# Substitutions in a nanobody against a bacterial DUF5678 protein

A tryptophan, with its broad ring and hydrogen-bonding nitrogen, stood out on one helix of the target, a bacterial DUF5678 domain-containing protein. All structures here were generated by modelling, and their binding effects were predicted rather than measured.

Target: MAKQQDELIKVVPVRLSELWRKGLAVYERLREQLEREHWGKYVVIEPESGDYEVAPTRPEALLRMRQRHPDKVFISRRIGFLDKKRW

Starting nanobody: QVQLVESGGGLVQPGGSLRLSCAASGFTSNIILMAWFRQAPGKEREGVSWLQSADGSTTYVDSVKDRFTISRHNANNTVYLQMNMLKPEDTAIYYCAALGSDLDNIPGVLDTYWGQGTQVTVSS

This is the structural model for those sequences.
């Protein structure tokens, strides 16, 4: 018997990859400003809204972000540490 | 924490094949998703293919579907990108990337780990 198929949306890597892509895009949009002004600090990004915080340590930025977004997954990274052009 | 080292790039003619390798070391159990990204001259870096560590499921962008295959070697934490039927528009620096837990293992926080990149050039 043909039934509704939820299996077409078996997308765990697609959902994670979309969240990841959005978080990376937020950083790229801010890169020049962040790297100029905040090299070596941490940014914590909420990928769905594009909201972010910058602080000298990851826990500092996270505290403020968790207050604003209690149940979201965040992408964090150190500003300026990139795979090809930075130390 | 996690270190990624790519290899296998090079110069190839249109229609040719290359296999990229990405060796992961460090605390690789923290990795939830492995991926290949690429950046062509003058363009933004784009994701190409993803592999979920837990169950091995894969996904691809449409432009490489049926030409590229991401896979892994269970014994040594190596991820591959088999690239077949290469086209000039596939010319790019290819980066291995991993998404995993942050250094402090904070719930709900993920970090990105990047390799240094390997150049792939498809020339006519």

Numbering runs sequentially along each chain, without an antibody scheme. That tryptophan, target Trp20, met the nanobody's framework and all its binding loops (CDR1, CDR2 and CDR3). CDR3 also paired with the target strand at Phe74 and Ser76. Each mutant was built on the best design so far, called the template.

## L103F, P107A and D111G

L103F, P107A and D111G left the nanobody a far weaker predicted binder. In CDR3, Leu103 and Pro107 had only grazed the target, whereas Asp111 had formed a salt bridge with target Arg58 and a hydrogen bond to target Ser76. The mutant could not be placed reliably, perhaps because glycine lacks that carboxylate.

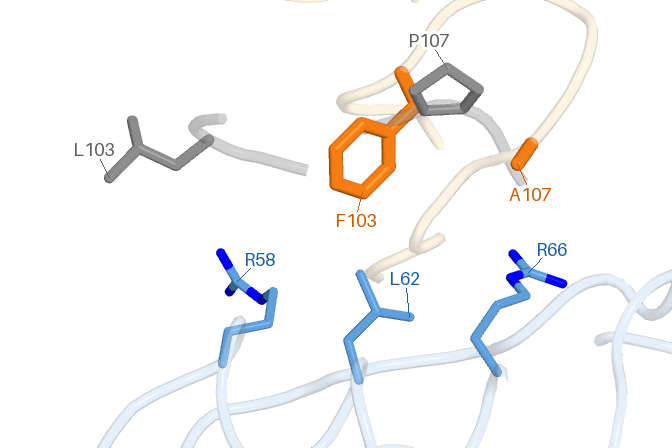
P107A and L103F overlaid on the template's pose, with old side chains gray, new ones orange, and target Arg58, Leu62 and Arg66 blue. The close-ups each come from a single predicted structure, whose polar contacts are dashed; the text counts only contacts that most of the models share.

## L33V, S57D and G108S

The predicted change in binding for L33V, S57D and G108S was a large decrease. Leu33 in CDR1 had rested on target Pro13, Leu16, Ser17 and Trp20, and Ser57 in CDR2 on Pro13. Gly108 in CDR3 had bonded to target Phe74, backbone to backbone. No dependable complex emerged to show which change mattered.

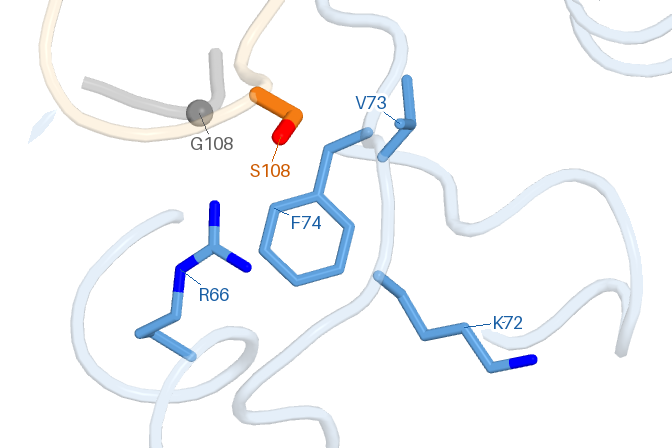
G108S beside target Arg66, Val73 and Phe74.

## I106G, V109D and T112F

Carrying I106G, V109D and T112F, the nanobody was predicted to bind far worse than the template, and its position was uncertain. In CDR3, Ile106 and Val109 had covered target Leu62, while Thr112 had hydrogen-bonded to target Trp20. Glycine and aspartate probably made poor hydrophobic partners, and phenylalanine lacks threonine's hydroxyl.

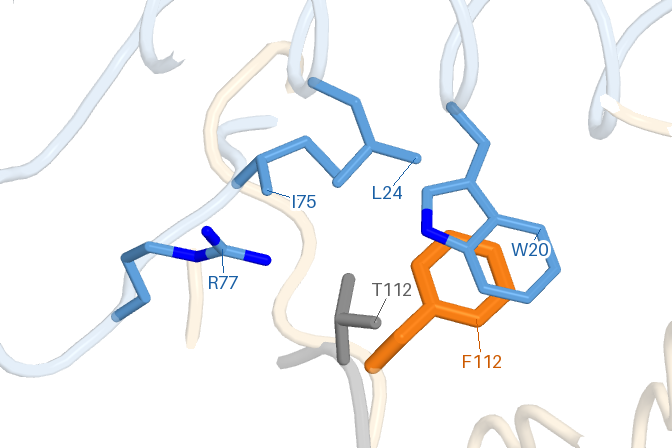
T112F overlaid on the template's pose near target Trp20, Leu24 and Arg77.

## A98K and L99N

A98K and L99N made a much weaker binder in the prediction, with no settled orientation. In CDR3, Ala98 had brushed target Trp20 and Leu99 had lain against it. A charge and an amide plausibly suited this largely nonpolar ring poorly.

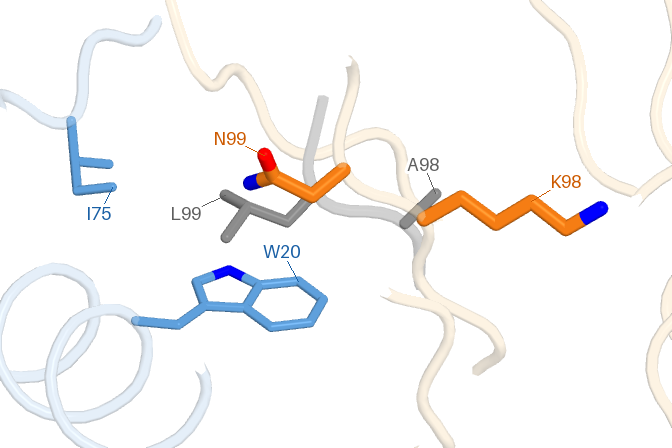
L99N and A98K superimposed on the template's pose by target Trp20 and Ile75.

## T59S, L99F and G108T

Computed binding fell steeply with T59S, L99F and G108T. Thr59 in CDR2 had scarcely reached target Val14, so the CDR3 changes seemed likelier causes. Extra bulk might have crowded target Trp20 at position 99 or disturbed pairing with target Phe74 at 108, but there was no reliable structure to check.

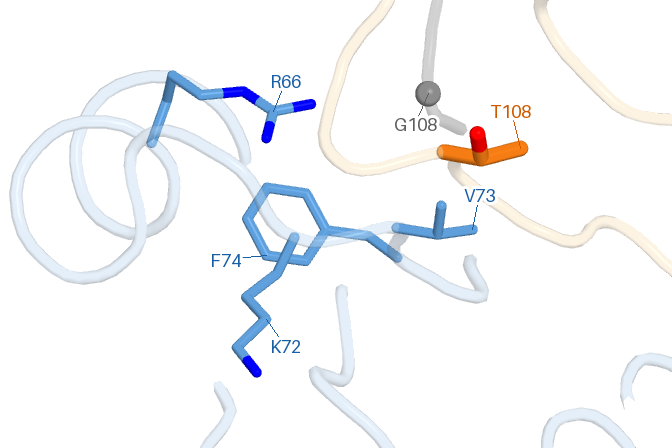
G108T overlaid on the template's pose near target Arg66 and Phe74.

## S57G, G108S and L110I

With S57G, G108S and L110I, predicted binding was severely impaired and the docking unclear. Binder Ser57 had touched target Pro13. In CDR3, Leu110 had leaned on target Val73 and, like Gly108, paired with the strand. Serine's lower flexibility or isoleucine's branch near the backbone may have upset that fit.

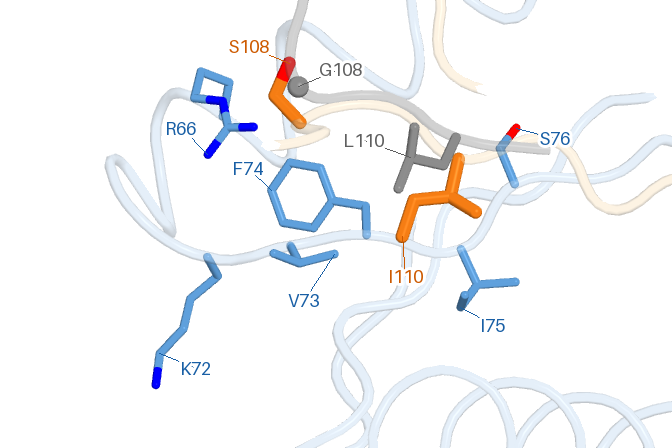
L110I and G108S along target Val73, Phe74 and Ser76.

## T59V and T112I

T59V and T112I produced a far weaker predicted binder with no trustworthy placement. Each removed a hydroxyl. Binder Thr59 had only skimmed target Val14, so losing Thr112's hydrogen bond to target Trp20 was the more plausible cost.

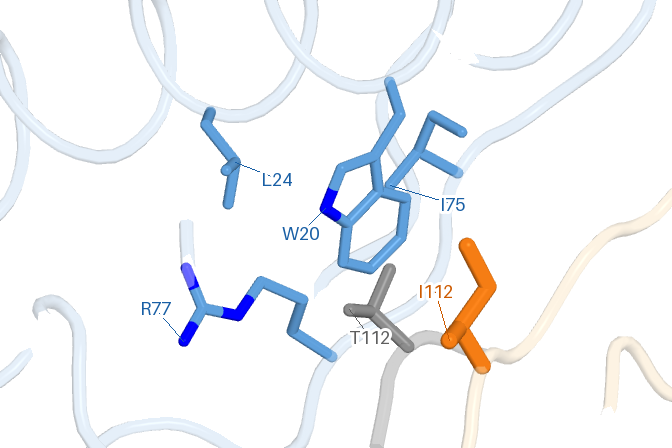
T112I among target Trp20, Leu24, Ile75 and Arg77.

## D104E, V109T and L110F

D104E, V109T and L110F brought a large decrease in modelled binding. In CDR3, Asp104 had formed a salt bridge with target Arg58, Val109 had met target Leu62 and Phe74, and Leu110 target Val73. The new contacts were unresolved, but polarity at 109 or a rigid ring at 110 may have fitted badly.

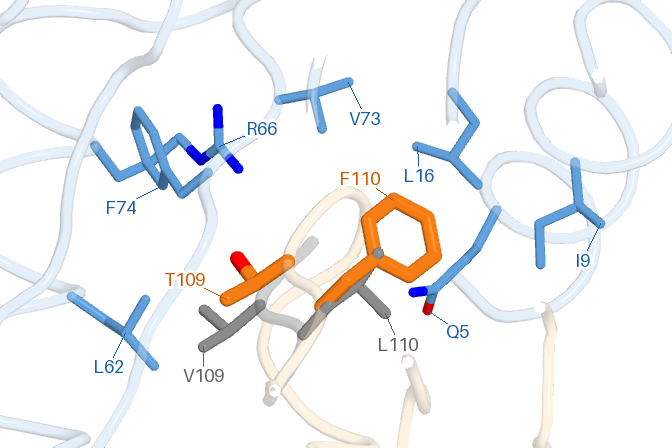
L110F and V109T near target Leu62, Val73 and Phe74.

## L33T and D111M

Bearing L33T and D111M, the nanobody fell far below the template in predicted binding and took no definite position. Threonine put a hydroxyl where binder Leu33 had met target Leu16 and Trp20, and methionine could not reproduce Asp111's salt bridge to target Arg58. Either could have been costly.

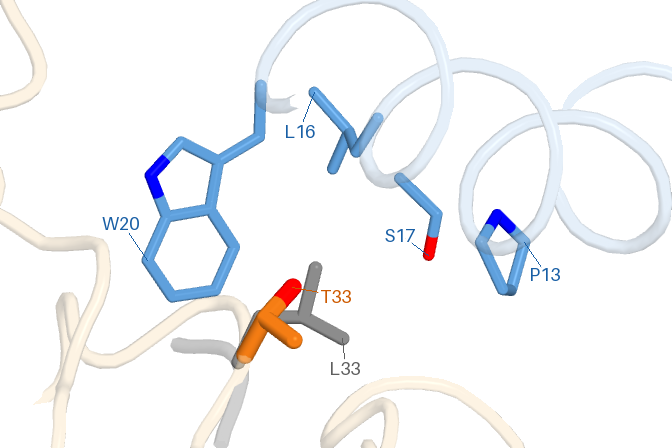
L33T facing target Pro13, Leu16, Ser17 and Trp20.

## S57Y and L110R

S57Y and L110R left a much weaker binder by prediction, without a credible complex. Tyrosine added bulk where binder Ser57 had met target Pro13. Arginine brought charge to Leu110's nonpolar contact with target Val73, a likely mismatch.

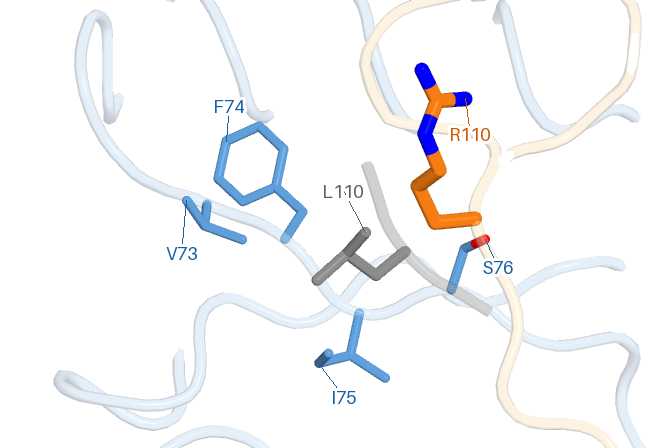
L110R superimposed on the template's pose beside target Val73 through Ser76.

## L33V, A97S and A98L

For L33V, A97S and A98L, expected binding dropped sharply. The original residues had all bordered target Trp20, Ala98 only lightly. Reshaping the ring's surroundings from CDR1 and CDR3 together may have spoiled the fit, though the mutant's geometry was too uncertain to tell.

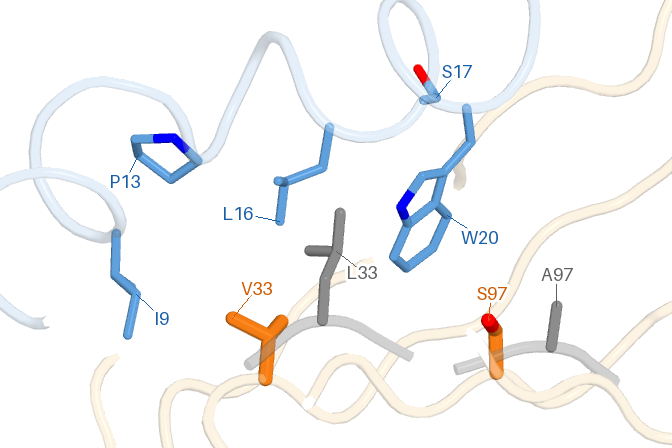
L33V and A97S around target Leu16, Ser17 and Trp20.

## D102G and G108A

Carrying D102G and G108A, the nanobody was greatly impaired in predicted binding and could not be positioned with confidence. In CDR3, glycine removed the charge that had paired Asp102 with target Arg58, and alanine may have restricted the backbone beside target Phe74. The starting design was still the template.

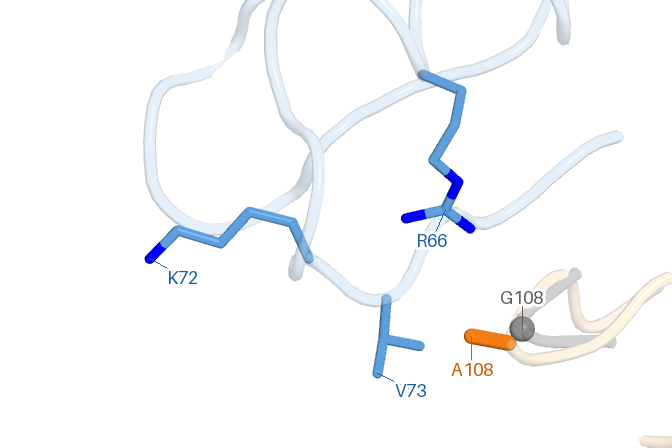
G108A near target Arg66, Lys72 and Val73.

## S101R, N105G and I106F

S101R, N105G and I106F made the nanobody a stronger predicted binder, and this mutant became the template. In CDR3, Ser101 and Asn105 had lacked lasting contacts. Arg101 now lay against target Gln5 and formed a salt bridge with target Asp6, while Gly105 only grazed the target. Phe106 kept isoleucine's contact with target Leu62, reached target Pro59 and made a backbone hydrogen bond to Gln5.

Binder Asp102 traded packing against target Arg58 for a backbone bond to Gln5, and binder Leu110 gained target Ile9. Complementary charge and a broader hydrophobic surface probably helped, although no substitution was tested alone.

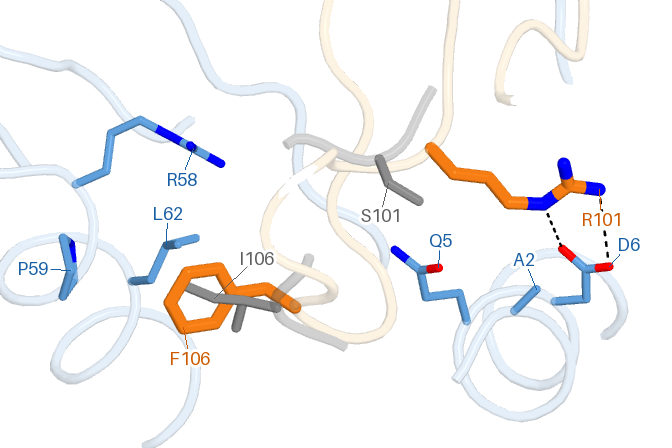
I106F and S101R with target Gln5, Asp6, Pro59 and Leu62.

## A35E, V109F and T112E

The computed effect of A35E, V109F and T112E was a large loss of binding, with no reliable arrangement. Ala35 in CDR1 and Thr112 in CDR3 had flanked target Trp20, where burying glutamates would probably be costly. Phenylalanine may also have overfilled Val109's place against target Leu62.

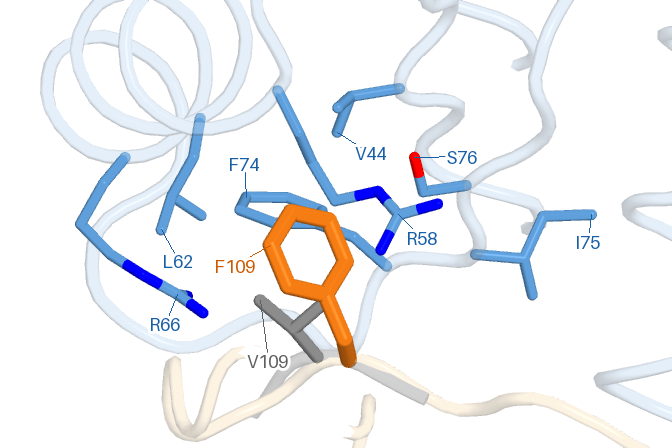
V109F among target Arg58, Leu62, Arg66 and Phe74.

## L33F and L99G

With L33F and L99G, the nanobody was predicted to bind far less well than the template. Both leucines had touched target Leu16 and Trp20. The mutant's placement was doubtful, but crowding at 33 or a cavity at 99 could explain the loss.

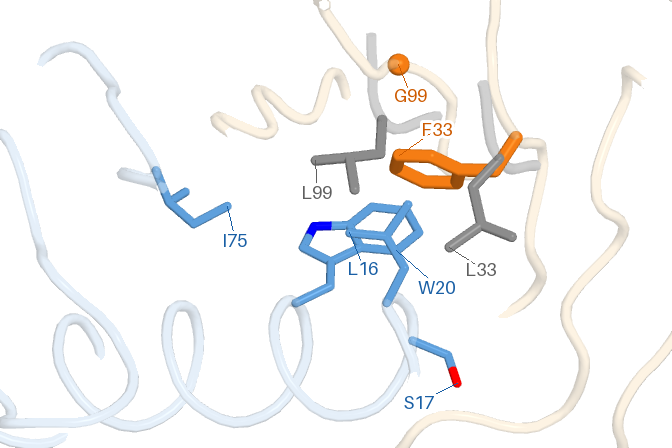
L33F and L99G overlaid on the template's pose at target Leu16 and Trp20.

## D102N and L110G

D102N and L110G yielded a far weaker predicted binder without a clear binding mode. Asparagine neutralized a partner of target Arg58. Glycine removed the side chain that had spanned target Ile9, Val73 and Ile75, and may also have loosened the strand pairing.

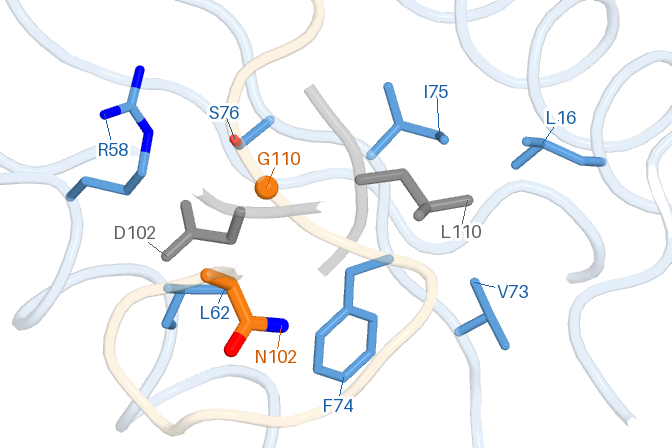
L110G and D102N near target Arg58, Val73 and Ile75.

## L33V, Q52E and S53T

Predicted binding increased with L33V, Q52E and S53T, which were all carried forward. Val33 kept leucine's contacts with target Leu16, Ser17 and Trp20. In CDR2, where Gln52 had no persistent partner, Glu52 hydrogen-bonded to the side chain and backbone of target Ser17. Position 53 remained uninvolved.

The new bonds plausibly outweighed lost packing between binder Phe37 and target Trp20, and between binder Arg101 and target Gln5. Valine's acceptance here suggested that earlier L33V mutants had suffered from their other substitutions or their different template.

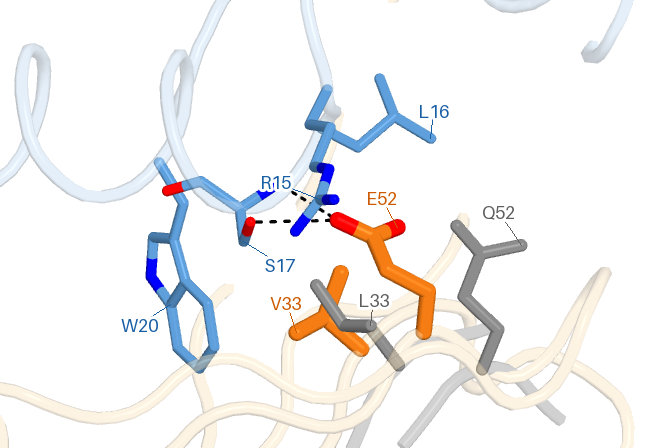
L33V and Q52E beside target Leu16, Ser17 and Trp20.

## I32V and G100S

Carrying I32V and G100S, the nanobody improved in predicted binding and became the template. Val32 in CDR1 touched target Leu16 as isoleucine had, and position 100 in CDR3 still had no stable contact, so local contacts did not explain the gain.

Elsewhere, binder Leu99 reached target Ile75, Val109 regained target Phe74, and the Gly108 backbone bonded to target Arg66. Binder Leu110 lost Ile75, and Asp102 and Asp104 lost their salt bridges to target Arg58. CDR3 may have settled differently.

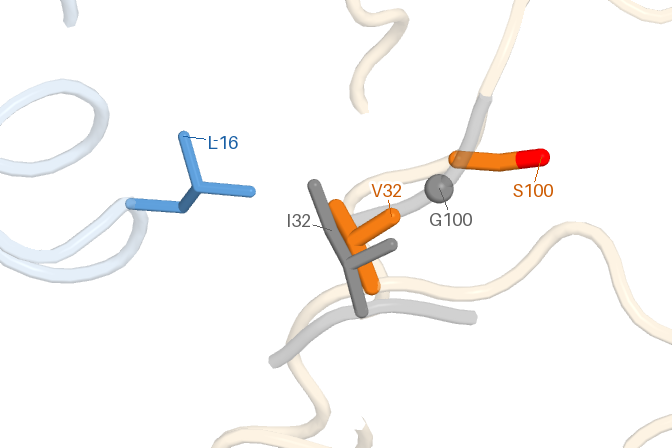
I32V and G100S with target Leu16.

## V33E, G105N and P107L

V33E, G105N and P107L left a far weaker predicted binder, and the template was kept. In CDR3, Asn105 lost glycine's faint contact with target Gln5, and Leu107 retained proline's backbone bond to target Arg66. Glu33 held target Leu16 but lost Ser17 and Trp20. Although binder Leu99 gained Leu16, the hydrogen bonds from Glu52 to target Ser17 and from Ser57 to target Arg15 disappeared. Charge at a hydrophobic position had probably unsettled neighbouring CDR2.

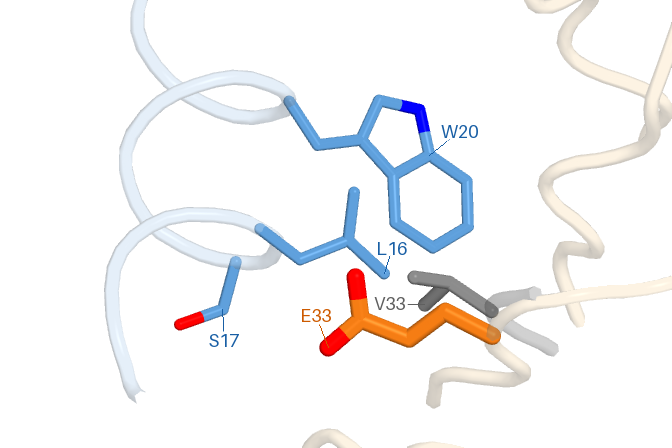
V33E facing target Leu16, Ser17 and Trp20.

## The final design

The best design combined I32V, L33V, Q52E, S53T, G100S, S101R, N105G and I106F. It had a confidently modelled interface and was predicted to bind far better than the start.

Final nanobody: QVQLVESGGGLVQPGGSLRLSCAASGFTSNIVVMAWFRQAPGKEREGVSWLETADGSTTYVDSVKDRFTISRHNANNTVYLQMNMLKPEDTAIYYCAALSRDLDGFPGVLDTYWGQGTQVTVSS

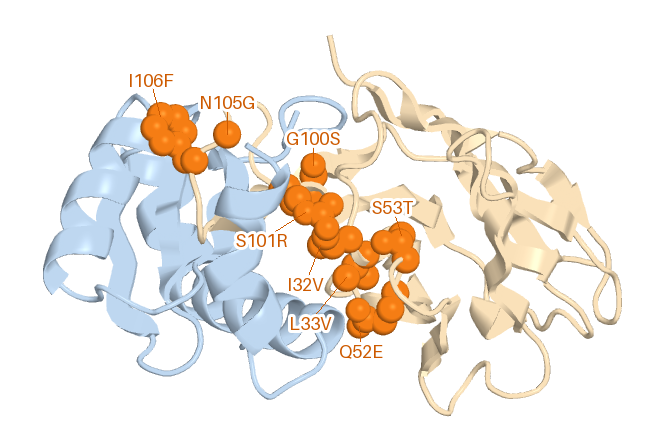
The final complex, with the target pale blue, the binder pale orange and the substituted side chains as orange spheres.

## What this target wants from a binder

The predictions favored a compact, uncharged lining for target Trp20: binder Val33, Ala35, Ala97 and Leu99, alongside Trp50 and a hydrogen-bonding Thr112. Along the target strand they favored Gly108, Val109 and Leu110, which combined backbone pairing with aliphatic packing, and Asp111 facing target Arg58 and Ser76. The salt bridges from binder Asp102 and Asp104 appeared dispensable.

Predicted gains accompanied additions around this core: a cation at 101 for target Asp6, an aromatic ring at 106 for target Pro59 and Leu62, and a hydrogen-bond acceptor at 52 for target Ser17. Because substitutions always came in groups, these assignments remain inferences. With that caution, the predictions argued against adding charge or bulk around target Trp20, and against replacing binder Leu99 or any residue from Gly108 through Thr112.